The target was a ketosteroid isomerase-related protein from Actinoplanes.

Target sequence: MTDTRELIERFNAAWQRGDLATLSELLDEDVVYCPNAWDGPARTAHGRNAVIAVFAEQIGPTRTEQISHSPTERVGSGVTGQGSAGDSDAEEGGFGEGPVLGDVFASGERAVCEWQWQPAGDGTVLRGVDVYRVRDGRIVAKDVYGKITAPPPR

Starting minibinder sequence: SRRRKVEKVVAILNDDGELEMIVLWFEDGSPAKVVAAEDVEEAREIERDGEVILELRLRMEDGERGLLRVRVDEDGNLVPVEDYEEL

Backbone model:
Amino acid sequence: MTDTRELIERFNAAWQRGDLATLSELLDEDVVYCPNAWDGPARTAHGRNAVIAVFAEQIGPTRTEQISHSPTERVGSGVTGQGSAGDSDAEEGGFGEGPVLGDVFASGERAVCEWQWQPAGDGTVLRGVDVYRVRDGRIVAKDVYGKITAPPPR
Amino acid sequence: SRRRKVEKVVAILNDDGELEMIVLWFEDGSPAKVVAAEDVEEAREIERDGEVILELRLRMEDGERGLLRVRVDEDGNLVPVEDYEEL
């Protein structure tokens, strides 16, 4: 049985690298992704391909890693000339570049990951959690809950 | 035919090393496109100036078709060599 915490930590690392191939590998074929509503009316994405399309849009071309294969599958390149996995500040680049992923709490086939995000230019810090369901070593659901920081209008 | 400038292409392979999907970004700011392997209708190798170019006929989710022309660099990455050609 795959360790749920380890799976989510691998997912988070792939996300921070912009590694769509690893993200796709970790998703179940029938995964469901519920993004946060403040990006417009939230649209639940169903299926690995649809979810990767949303991730690709969220990460963007600049931050997406362009690697043809995992390092263990590279034939004849015993020395990695493409250098480190940190080919930008995507890991811990701080606020304004995307969420900073925090602690992961896991129990059985469920996990929660805390995050913070500081959109550029205004000092606001947004916070939230992602709720995961895992099955057979793959993510079957990712549900995003952003914290509302102002009371609803009357 | 219409042409769109391609910002980036990423190929995602499955565990067996076979194509699973292609991810495309265009420079016009439109949403990223994902084309499943089954919607790559045709793949041809074209030799041009001593360089091998892979020409892919893609069917988008909206049913529109186009030609993506890429070269494969020494790291195995797909590098667009021409604008995407809508058919």
């Amino acid at each position: 049985m795959t360790d749920t915490r380890e799976l989510i930590e691998r997912f988070n690392a792939a996300w921070q690298r912009g590694d769509l191939a690893t993200l796709s590998e970790l998703l179940d074929e029938d995964v469901v992704y519920c993004p946060n509503a403040w990006d417009g009316p939230a649209r639940t994405a169903h299926g690995r391909n649809a979810v990767i399309a949303v991730f690709a849009e969220q990460i963007g071309p600049t931050r997406t890693e362009q690697i043809s294969h995992s390092p263990t599958e590279r034939v004849g390149s015993g020395v990695t000339g493409q250098g480190s996995a940190g080919d930008s500040d995507a890991e811990e680049g701080g606020f304004g570049e995307g969420p900073v992923l925090g602690d992961v709490f896991a129990s059985g086939e469920r996990a929660v990951c805390e995050w913070q995000w500081q959109p550029a230019g205004d000092g606001t810090v947004l916070r939230g959690v992602d709720v995961y369901r895992v099955r057979d070593g793959r993510i079957v659901a990712k549900d995003v809950y952003g914290k509302i920081t102002a009371p609803p209008p009357r | 035919s219409r042409r769109r400038k391609v910002e980036k292409v990423v190929a995602i392979l499955n565990d067996d090393g076979e194509l699973e999907m292609i991810v495309l970004w265009f420079e016009d700011g439109s949403p990223a496109k994902v084309v499943a392997a089954e919607d790559v209708e045709e793949a041809r190798e074209i030799e041009r100036d001593g360089e091998v170019i892979l020409e892919l006929r893609l069917r988008m989710e909206d049913g529109e078709r186009g030609l993506l022309r890429v070269r494969v660099d020494e790291d195995g990455n797909l590098v667009p060599v021409e604008d995407y050609e809508e058919l």

Every structure and binding effect here was computed rather than measured.

## Variant 1: Asp75Glu

The first mutation, Asp75Glu, lengthened a binder loop residue that grazed target Ser68. Predicted affinity was essentially unchanged, so the starting sequence remained the working design. The glutamate only brushed target Ile67, apparently trading one marginal contact for another.

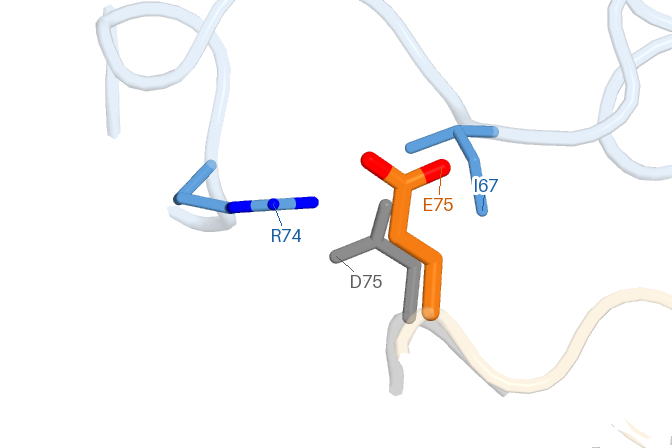
Asp75Glu near target Ile67 and Arg74, with the old side chain gray, the new one orange and target residues blue. In every panel, a dashed line is a polar contact in that particular model; the text goes by what most predictions agree on, which may be fewer bonds.

## Variant 2: Asp73Thr

Asp73Thr removed a charge from the binder's sixth strand, where the aspartate had no lasting target contact. Neither a gain nor a loss was predicted, and it was not kept. Threonine found no partner either.

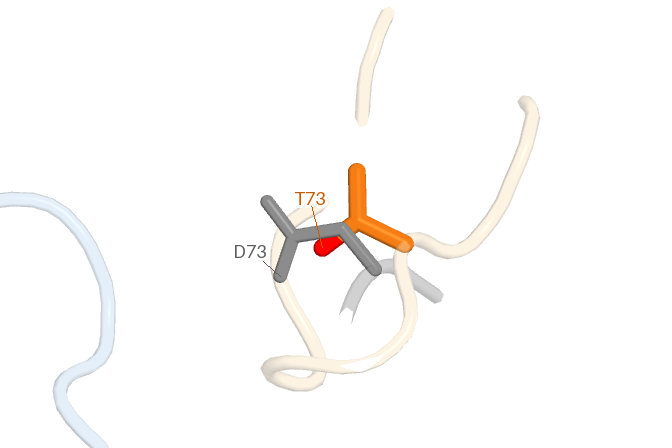
Asp73Thr, with no target residue close enough to draw.

## Variant 3: Val52Glu

On the binder's fifth strand, Val52Glu replaced another residue outside the interface. Affinity was expected to stay level, and valine remained. The added charge probably lay too far from the target to matter.

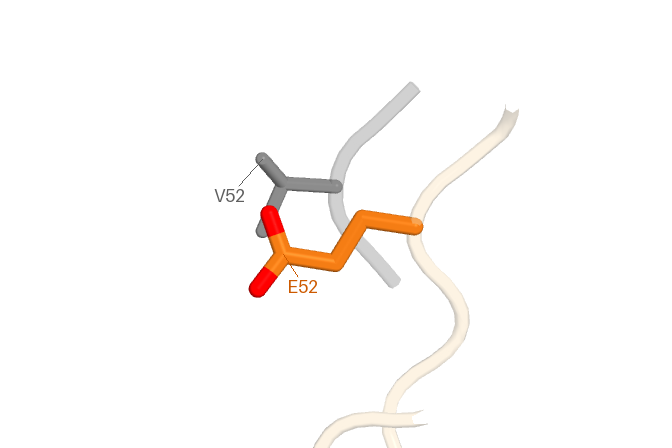
Val52Glu, with no target residue within drawing range.

## Variant 4: Leu13Phe

Leu13Phe enlarged a first-strand binder residue that rested against target His69. The prediction hardly moved, and leucine stayed. Phenylalanine met the same histidine, so the ring seemed to add little.

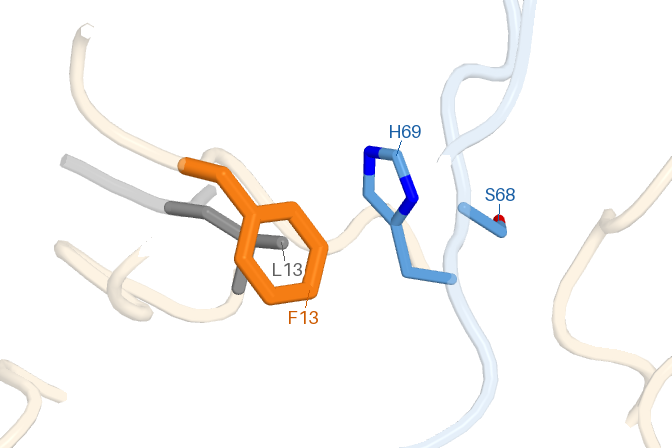
Leu13Phe beside target Ser68 and His69.

## Variant 5: Val34Ile and Asn77Gln

Val34Ile and Asn77Gln each added a carbon, where the binder's valine touched target Ile52 and Ala53 and its asparagine touched target Gln66. The pair brought a predicted loss and was dropped.

Both new residues kept those partners, but target Ala56 lost its backbone hydrogen bond with binder Trp25 and its contact with binder Ala32. The extra bulk may have disturbed the neighboring fit, though neither mutation was tested alone.

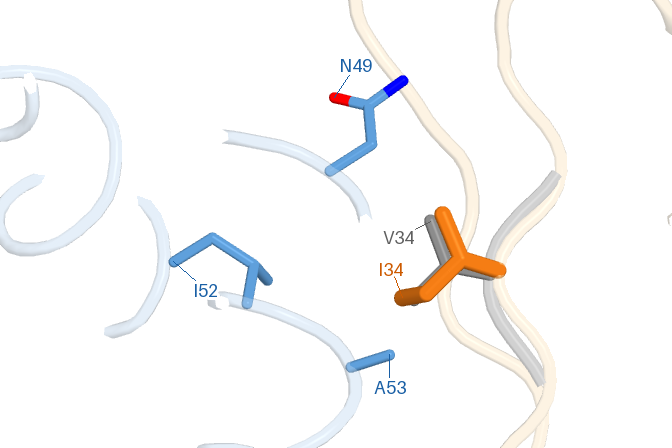
Val34Ile near target Asn49, Ile52 and Ala53, with the old binder laid onto the new pose.

## Variant 6: Leu13Phe and Ala32Phe

Leu13Phe returned at the contact with target His69, joined by Ala32Phe, which replaced a binder loop alanine lying against target Ala56. This variant was expected to reduce affinity sharply and was discarded.

No reliable binding arrangement emerged. Since Leu13Phe alone had been neutral, the likely cause was Ala32Phe, perhaps because its ring could not fit in the alanine's space.

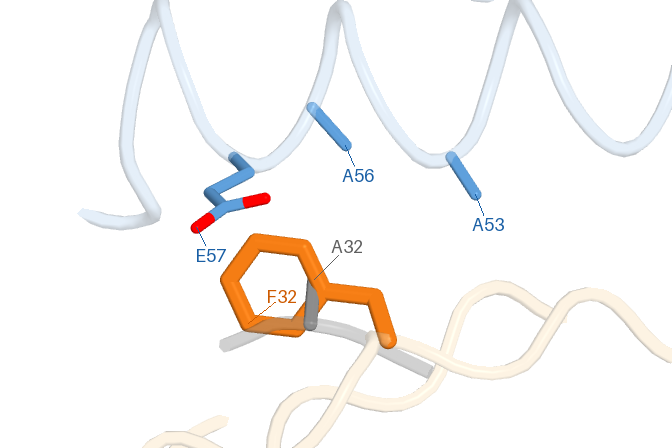
Ala32Phe with target Ala53, Ala56 and Glu57.

## Variant 7: Met21Trp, Pro31His and Asn77Thr

Met21Trp replaced a binder residue nestled against target Arg48 and Ile52. Alongside it, Pro31His changed a faint contact with target Glu57, and Asn77Thr a contact with target Gln66. A predicted loss followed, and none was kept.

Histidine hydrogen-bonded to target Glu57, but tryptophan touched target Asn49 instead of methionine's partners, and threonine made only glancing contacts. The binder also lost Glu20's salt bridge to target Arg48 and Trp25's hydrogen bond to target Ala56, which plausibly outweighed the new bond.

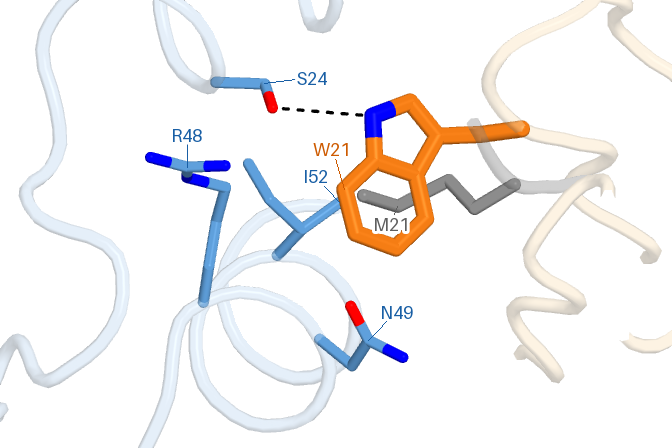
Met21Trp among target Ser24, Arg48, Asn49 and Ile52.

## Variant 8: Lys8Ser

Lys8Ser shortened a first-strand binder lysine that hydrogen-bonded to the target backbone at Pro61 and Thr64 and leaned on Pro61 and Gln66. It was expected to reduce affinity, so lysine stayed. Serine bonded to target Gln66, but was presumably too short to reach those backbone carbonyls.

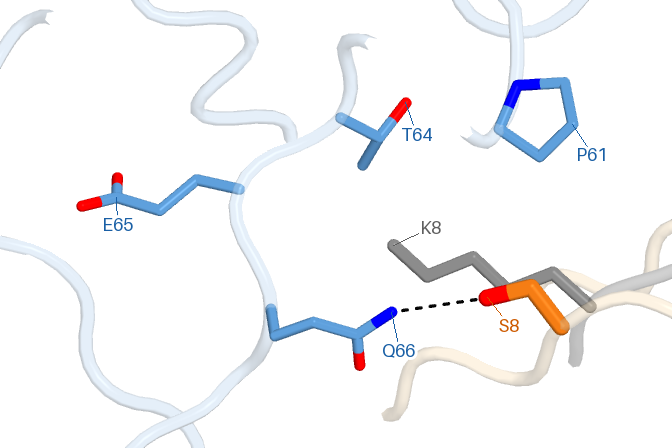
Lys8Ser with target Pro61, Thr64, Glu65 and Gln66.

## Variant 9: Lys8Glu and Pro31Ala

Lys8Glu reversed that lysine's charge, while Pro31Ala replaced the binder proline skimming target Glu57. The predicted loss was large, and both were set aside.

The binder could not be placed with confidence. Glutamate normally cannot donate hydrogen bonds to carbonyls, a plausible explanation, although Pro31Ala may have contributed.

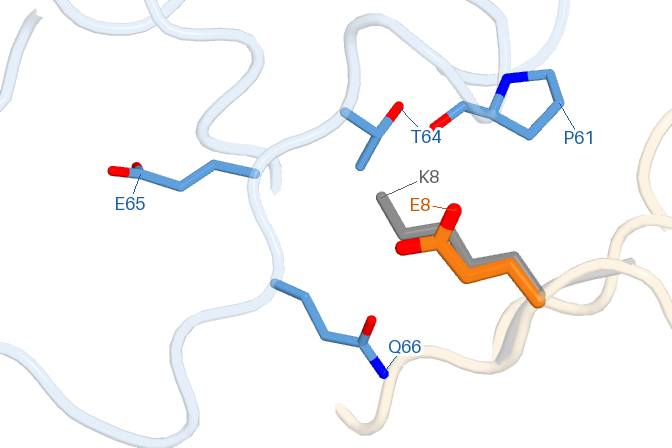
Lys8Glu laid onto the earlier design's pose, near target Pro61, Thr64, Glu65 and Gln66.

## Variant 10: Ile12Tyr

Ile12Tyr altered the binder's hydrophobic contact with target Leu20 and Ala21. Predicted affinity held steady, leaving the working design as it was.

In a shifted pose, tyrosine kept both partners, reached target Ser68 and hydrogen-bonded to the backbone of target Glu65. Losses elsewhere, including binder Leu13's contact with target His69, may have offset these additions.

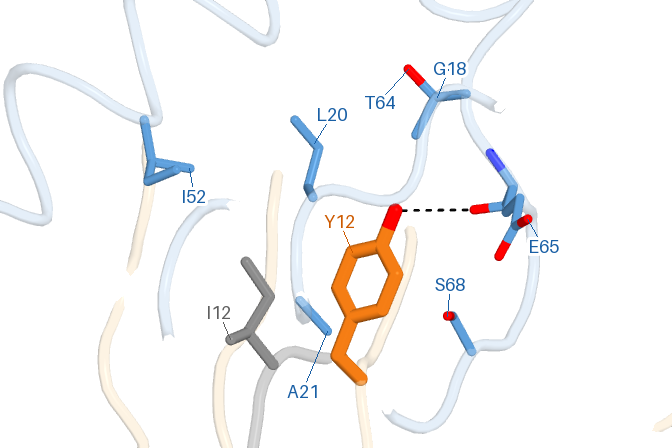
Ile12Tyr with nearby target residues, including Leu20, Ala21, Glu65 and Ser68.

## Variant 11: Lys8Tyr

Lys8Tyr put an aromatic ring where the binder's lysine bonded to target Pro61 and Thr64. A large predicted loss ruled it out. No dependable pose was found, suggesting that a rigid ring could not substitute for the flexible chain and its amino group.

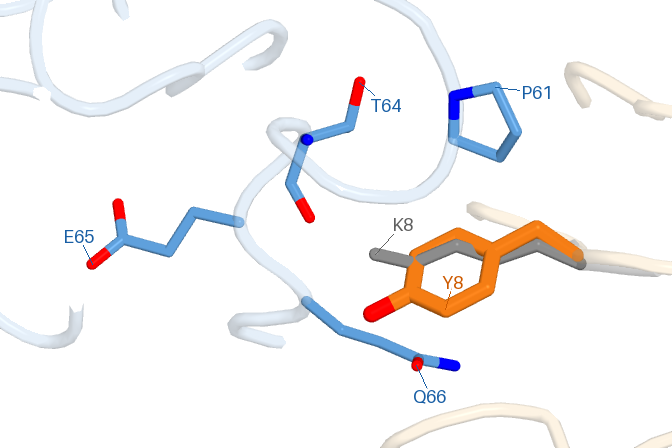
Lys8Tyr laid onto the earlier design's pose, beside target Pro61, Thr64, Glu65 and Gln66.

## Variant 12: Glu18Lys and Glu20Asp

Glu18Lys reversed a charge at a binder loop position with no steady partner, and Glu20Asp shortened the residue salt-bridged to target Arg48. Together they were expected to enhance affinity, and the variant became the working design.

Aspartate preserved the bridge, while lysine stayed unengaged. The pose shifted, bringing binder Val34 against target Asn49. Either the shorter bridge or the reduced negative charge might have helped.

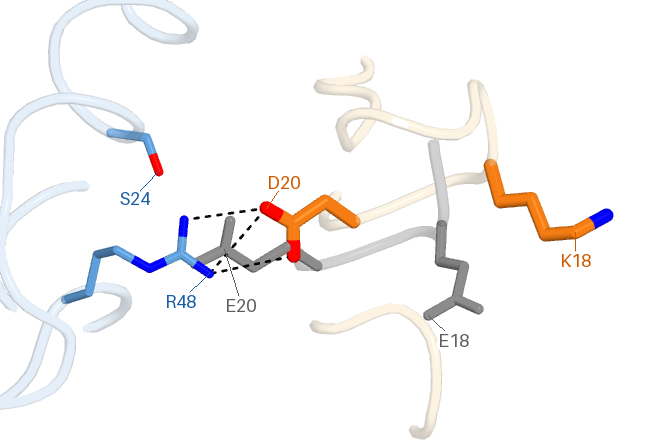
Glu20Asp and Glu18Lys with target Ser24 and Arg48.

## Variant 13: Lys8Tyr, Leu13Val and Trp25Met

Lys8Tyr again replaced the backbone-bonding lysine, and Leu13Val changed a residue now without a steady contact. Trp25Met removed a binder ring that touched target Leu20, Ala56, Gly60, Pro61 and Thr64 and hydrogen-bonded to the Ala56 backbone. The combination was expected to reduce affinity greatly and was dropped.

Its pose was uncertain. Losing tryptophan may have hurt, but Lys8Tyr alone had already caused a large predicted loss.

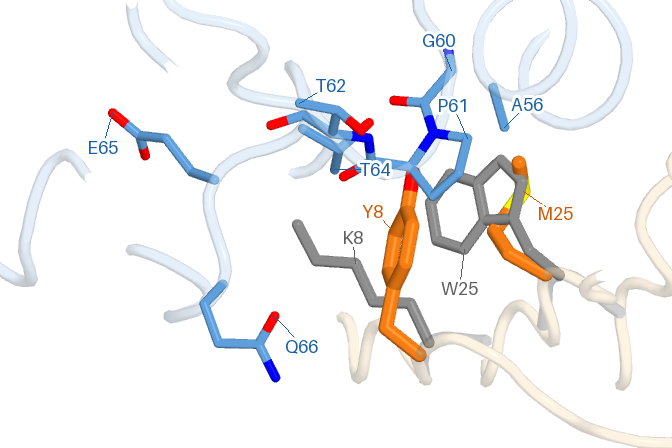
Trp25Met and Lys8Tyr laid onto the earlier design's pose, near target residues including Ala56, Gly60, Pro61 and Thr64.

## Variant 14: Asn77Tyr

On the binder's seventh strand, Asn77Tyr replaced the asparagine touching target Gln66. This gave a predicted gain and entered the working design.

Tyrosine lay along target Gln66, Ile67 and Ser68. As the pose shifted, binder Val10 met target Ile67, and the backbones of binder Asp75 and Gly76 hydrogen-bonded to target Ser68 and His69, respectively. The broad ring probably seated this edge against the target loop in a way glutamine and threonine had not.

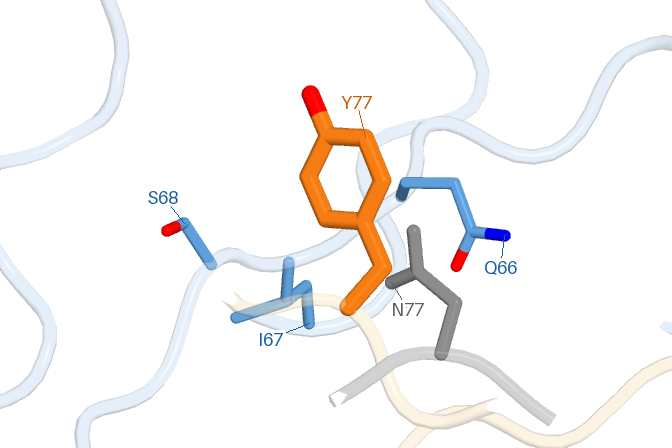
Asn77Tyr alongside target Gln66, Ile67 and Ser68.

## Variant 15: Asn14Thr and Lys18Arg

Asn14Thr and Lys18Arg changed binder loop residues that lacked persistent target contacts. No appreciable change in affinity was predicted, and neither was adopted. The replacements also stayed unengaged, which likely explained the result.

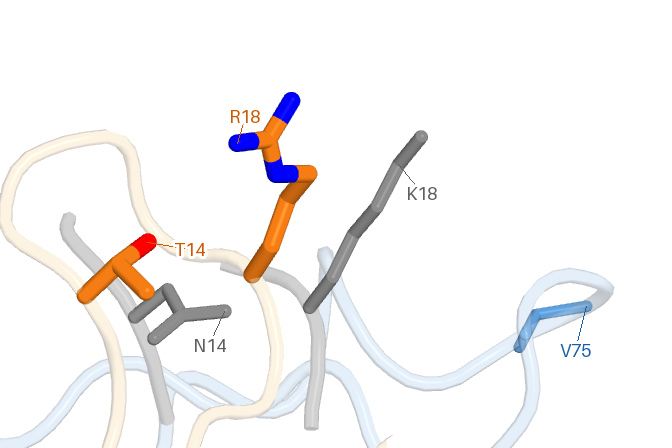
Lys18Arg and Asn14Thr with target Val75.

## Variant 16: Leu13Pro, Ala32Val and Asp75Glu

Leu13Pro replaced a binder residue by then touching target His69 and Gly81, and Ala32Val one touching target Ala56 and Glu57. Asp75Glu revisited the position whose backbone now bonded to target Ser68. With a predicted gain, all three joined the working design.

Proline only grazed the target, glutamate kept the backbone bond, and valine retained alanine's partners while adding a hydrogen bond from its backbone to target Glu57. That addition may have helped, but no variant isolated it.

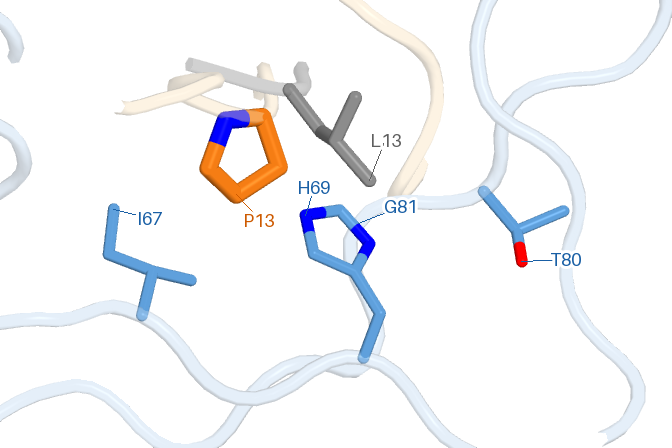
Leu13Pro near target Ile67, His69, Thr80 and Gly81.

## Variant 17: Gly76Val

Gly76Val added a side chain to the binder glycine paired, backbone to backbone, with target His69. The mutation was expected to reduce affinity, and glycine stayed.

The pose moved, the hydrogen bond vanished, and binder Leu78 lost contact with that histidine. Glycine's small size or conformational freedom probably permitted the close approach.

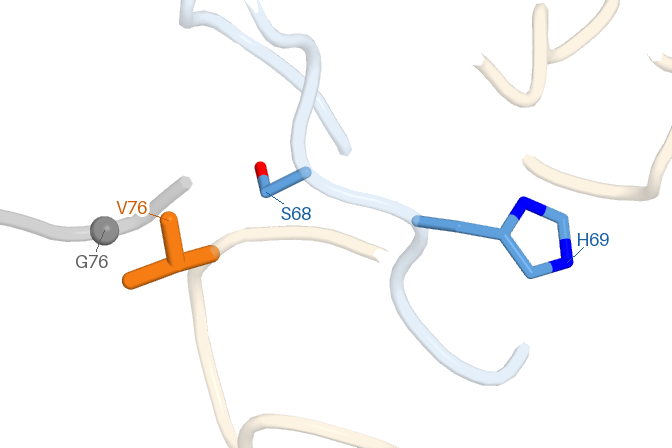
Gly76Val beside target Ser68 and His69.

## Variant 18: Glu7Asp, Leu54Lys and Leu78Tyr

Glu7Asp, Leu54Lys and Leu78Tyr changed binder residues resting on target Pro61, Val75 and His69, respectively. Predicted affinity was much the same, so none was carried forward. In a shifted pose, aspartate and tyrosine kept their partners while lysine lost its contact, suggesting that it was dispensable or compensated for.

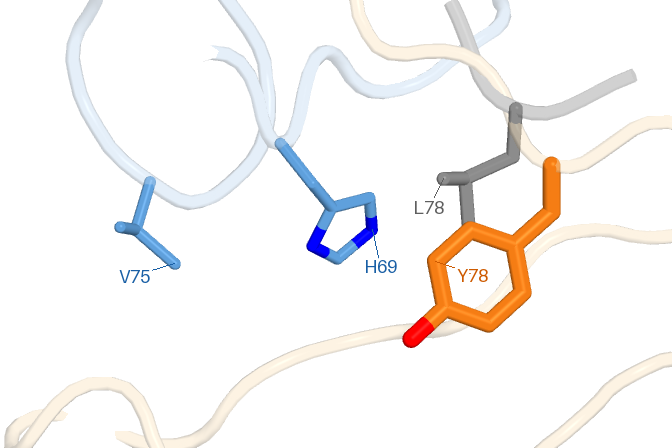
Leu78Tyr with target His69 and Val75.

## The final design

The best design was variant 16, carrying Leu13Pro, Glu18Lys, Glu20Asp, Ala32Val, Asp75Glu and Asn77Tyr. It showed a large predicted gain over the start, with a confidently modelled interface.

Final sequence: SRRRKVEKVVAIPNDDGKLDMIVLWFEDGSPVKVVAAEDVEEAREIERDGEVILELRLRMEDGERGLLRVRVDEEGYLVPVEDYEEL

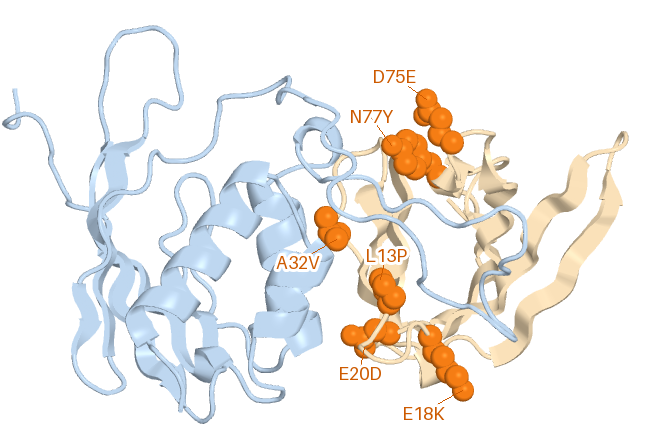
The final complex, with the target pale blue, the binder pale orange and side chains that differ from the start as orange spheres.

The predictions favored a binder that gripped the target loop from Gly60 to His69. At one end, binder Lys8 supplied a long, flexible donor to backbone carbonyls, and every variant replacing it fared worse. Binder Trp25 spanned that loop and target Leu20 and Ala56, though it was never mutated alone. At the other end, the predictions favored glycine at binder position 76 for backbone pairing and a broad aromatic residue at 77, where tyrosine ultimately also hydrogen-bonded to target Asp87.

Against the target helices, the favored binder offered moderately sized hydrophobic residues at positions 12, 21, 23, 32 and 34, and an acid at 20 for target Arg48. The predictions argued against replacing binder Lys8 or crowding binder Gly76 and, more tentatively because those mutations came in combinations, against large rings at binder positions 21 and 32.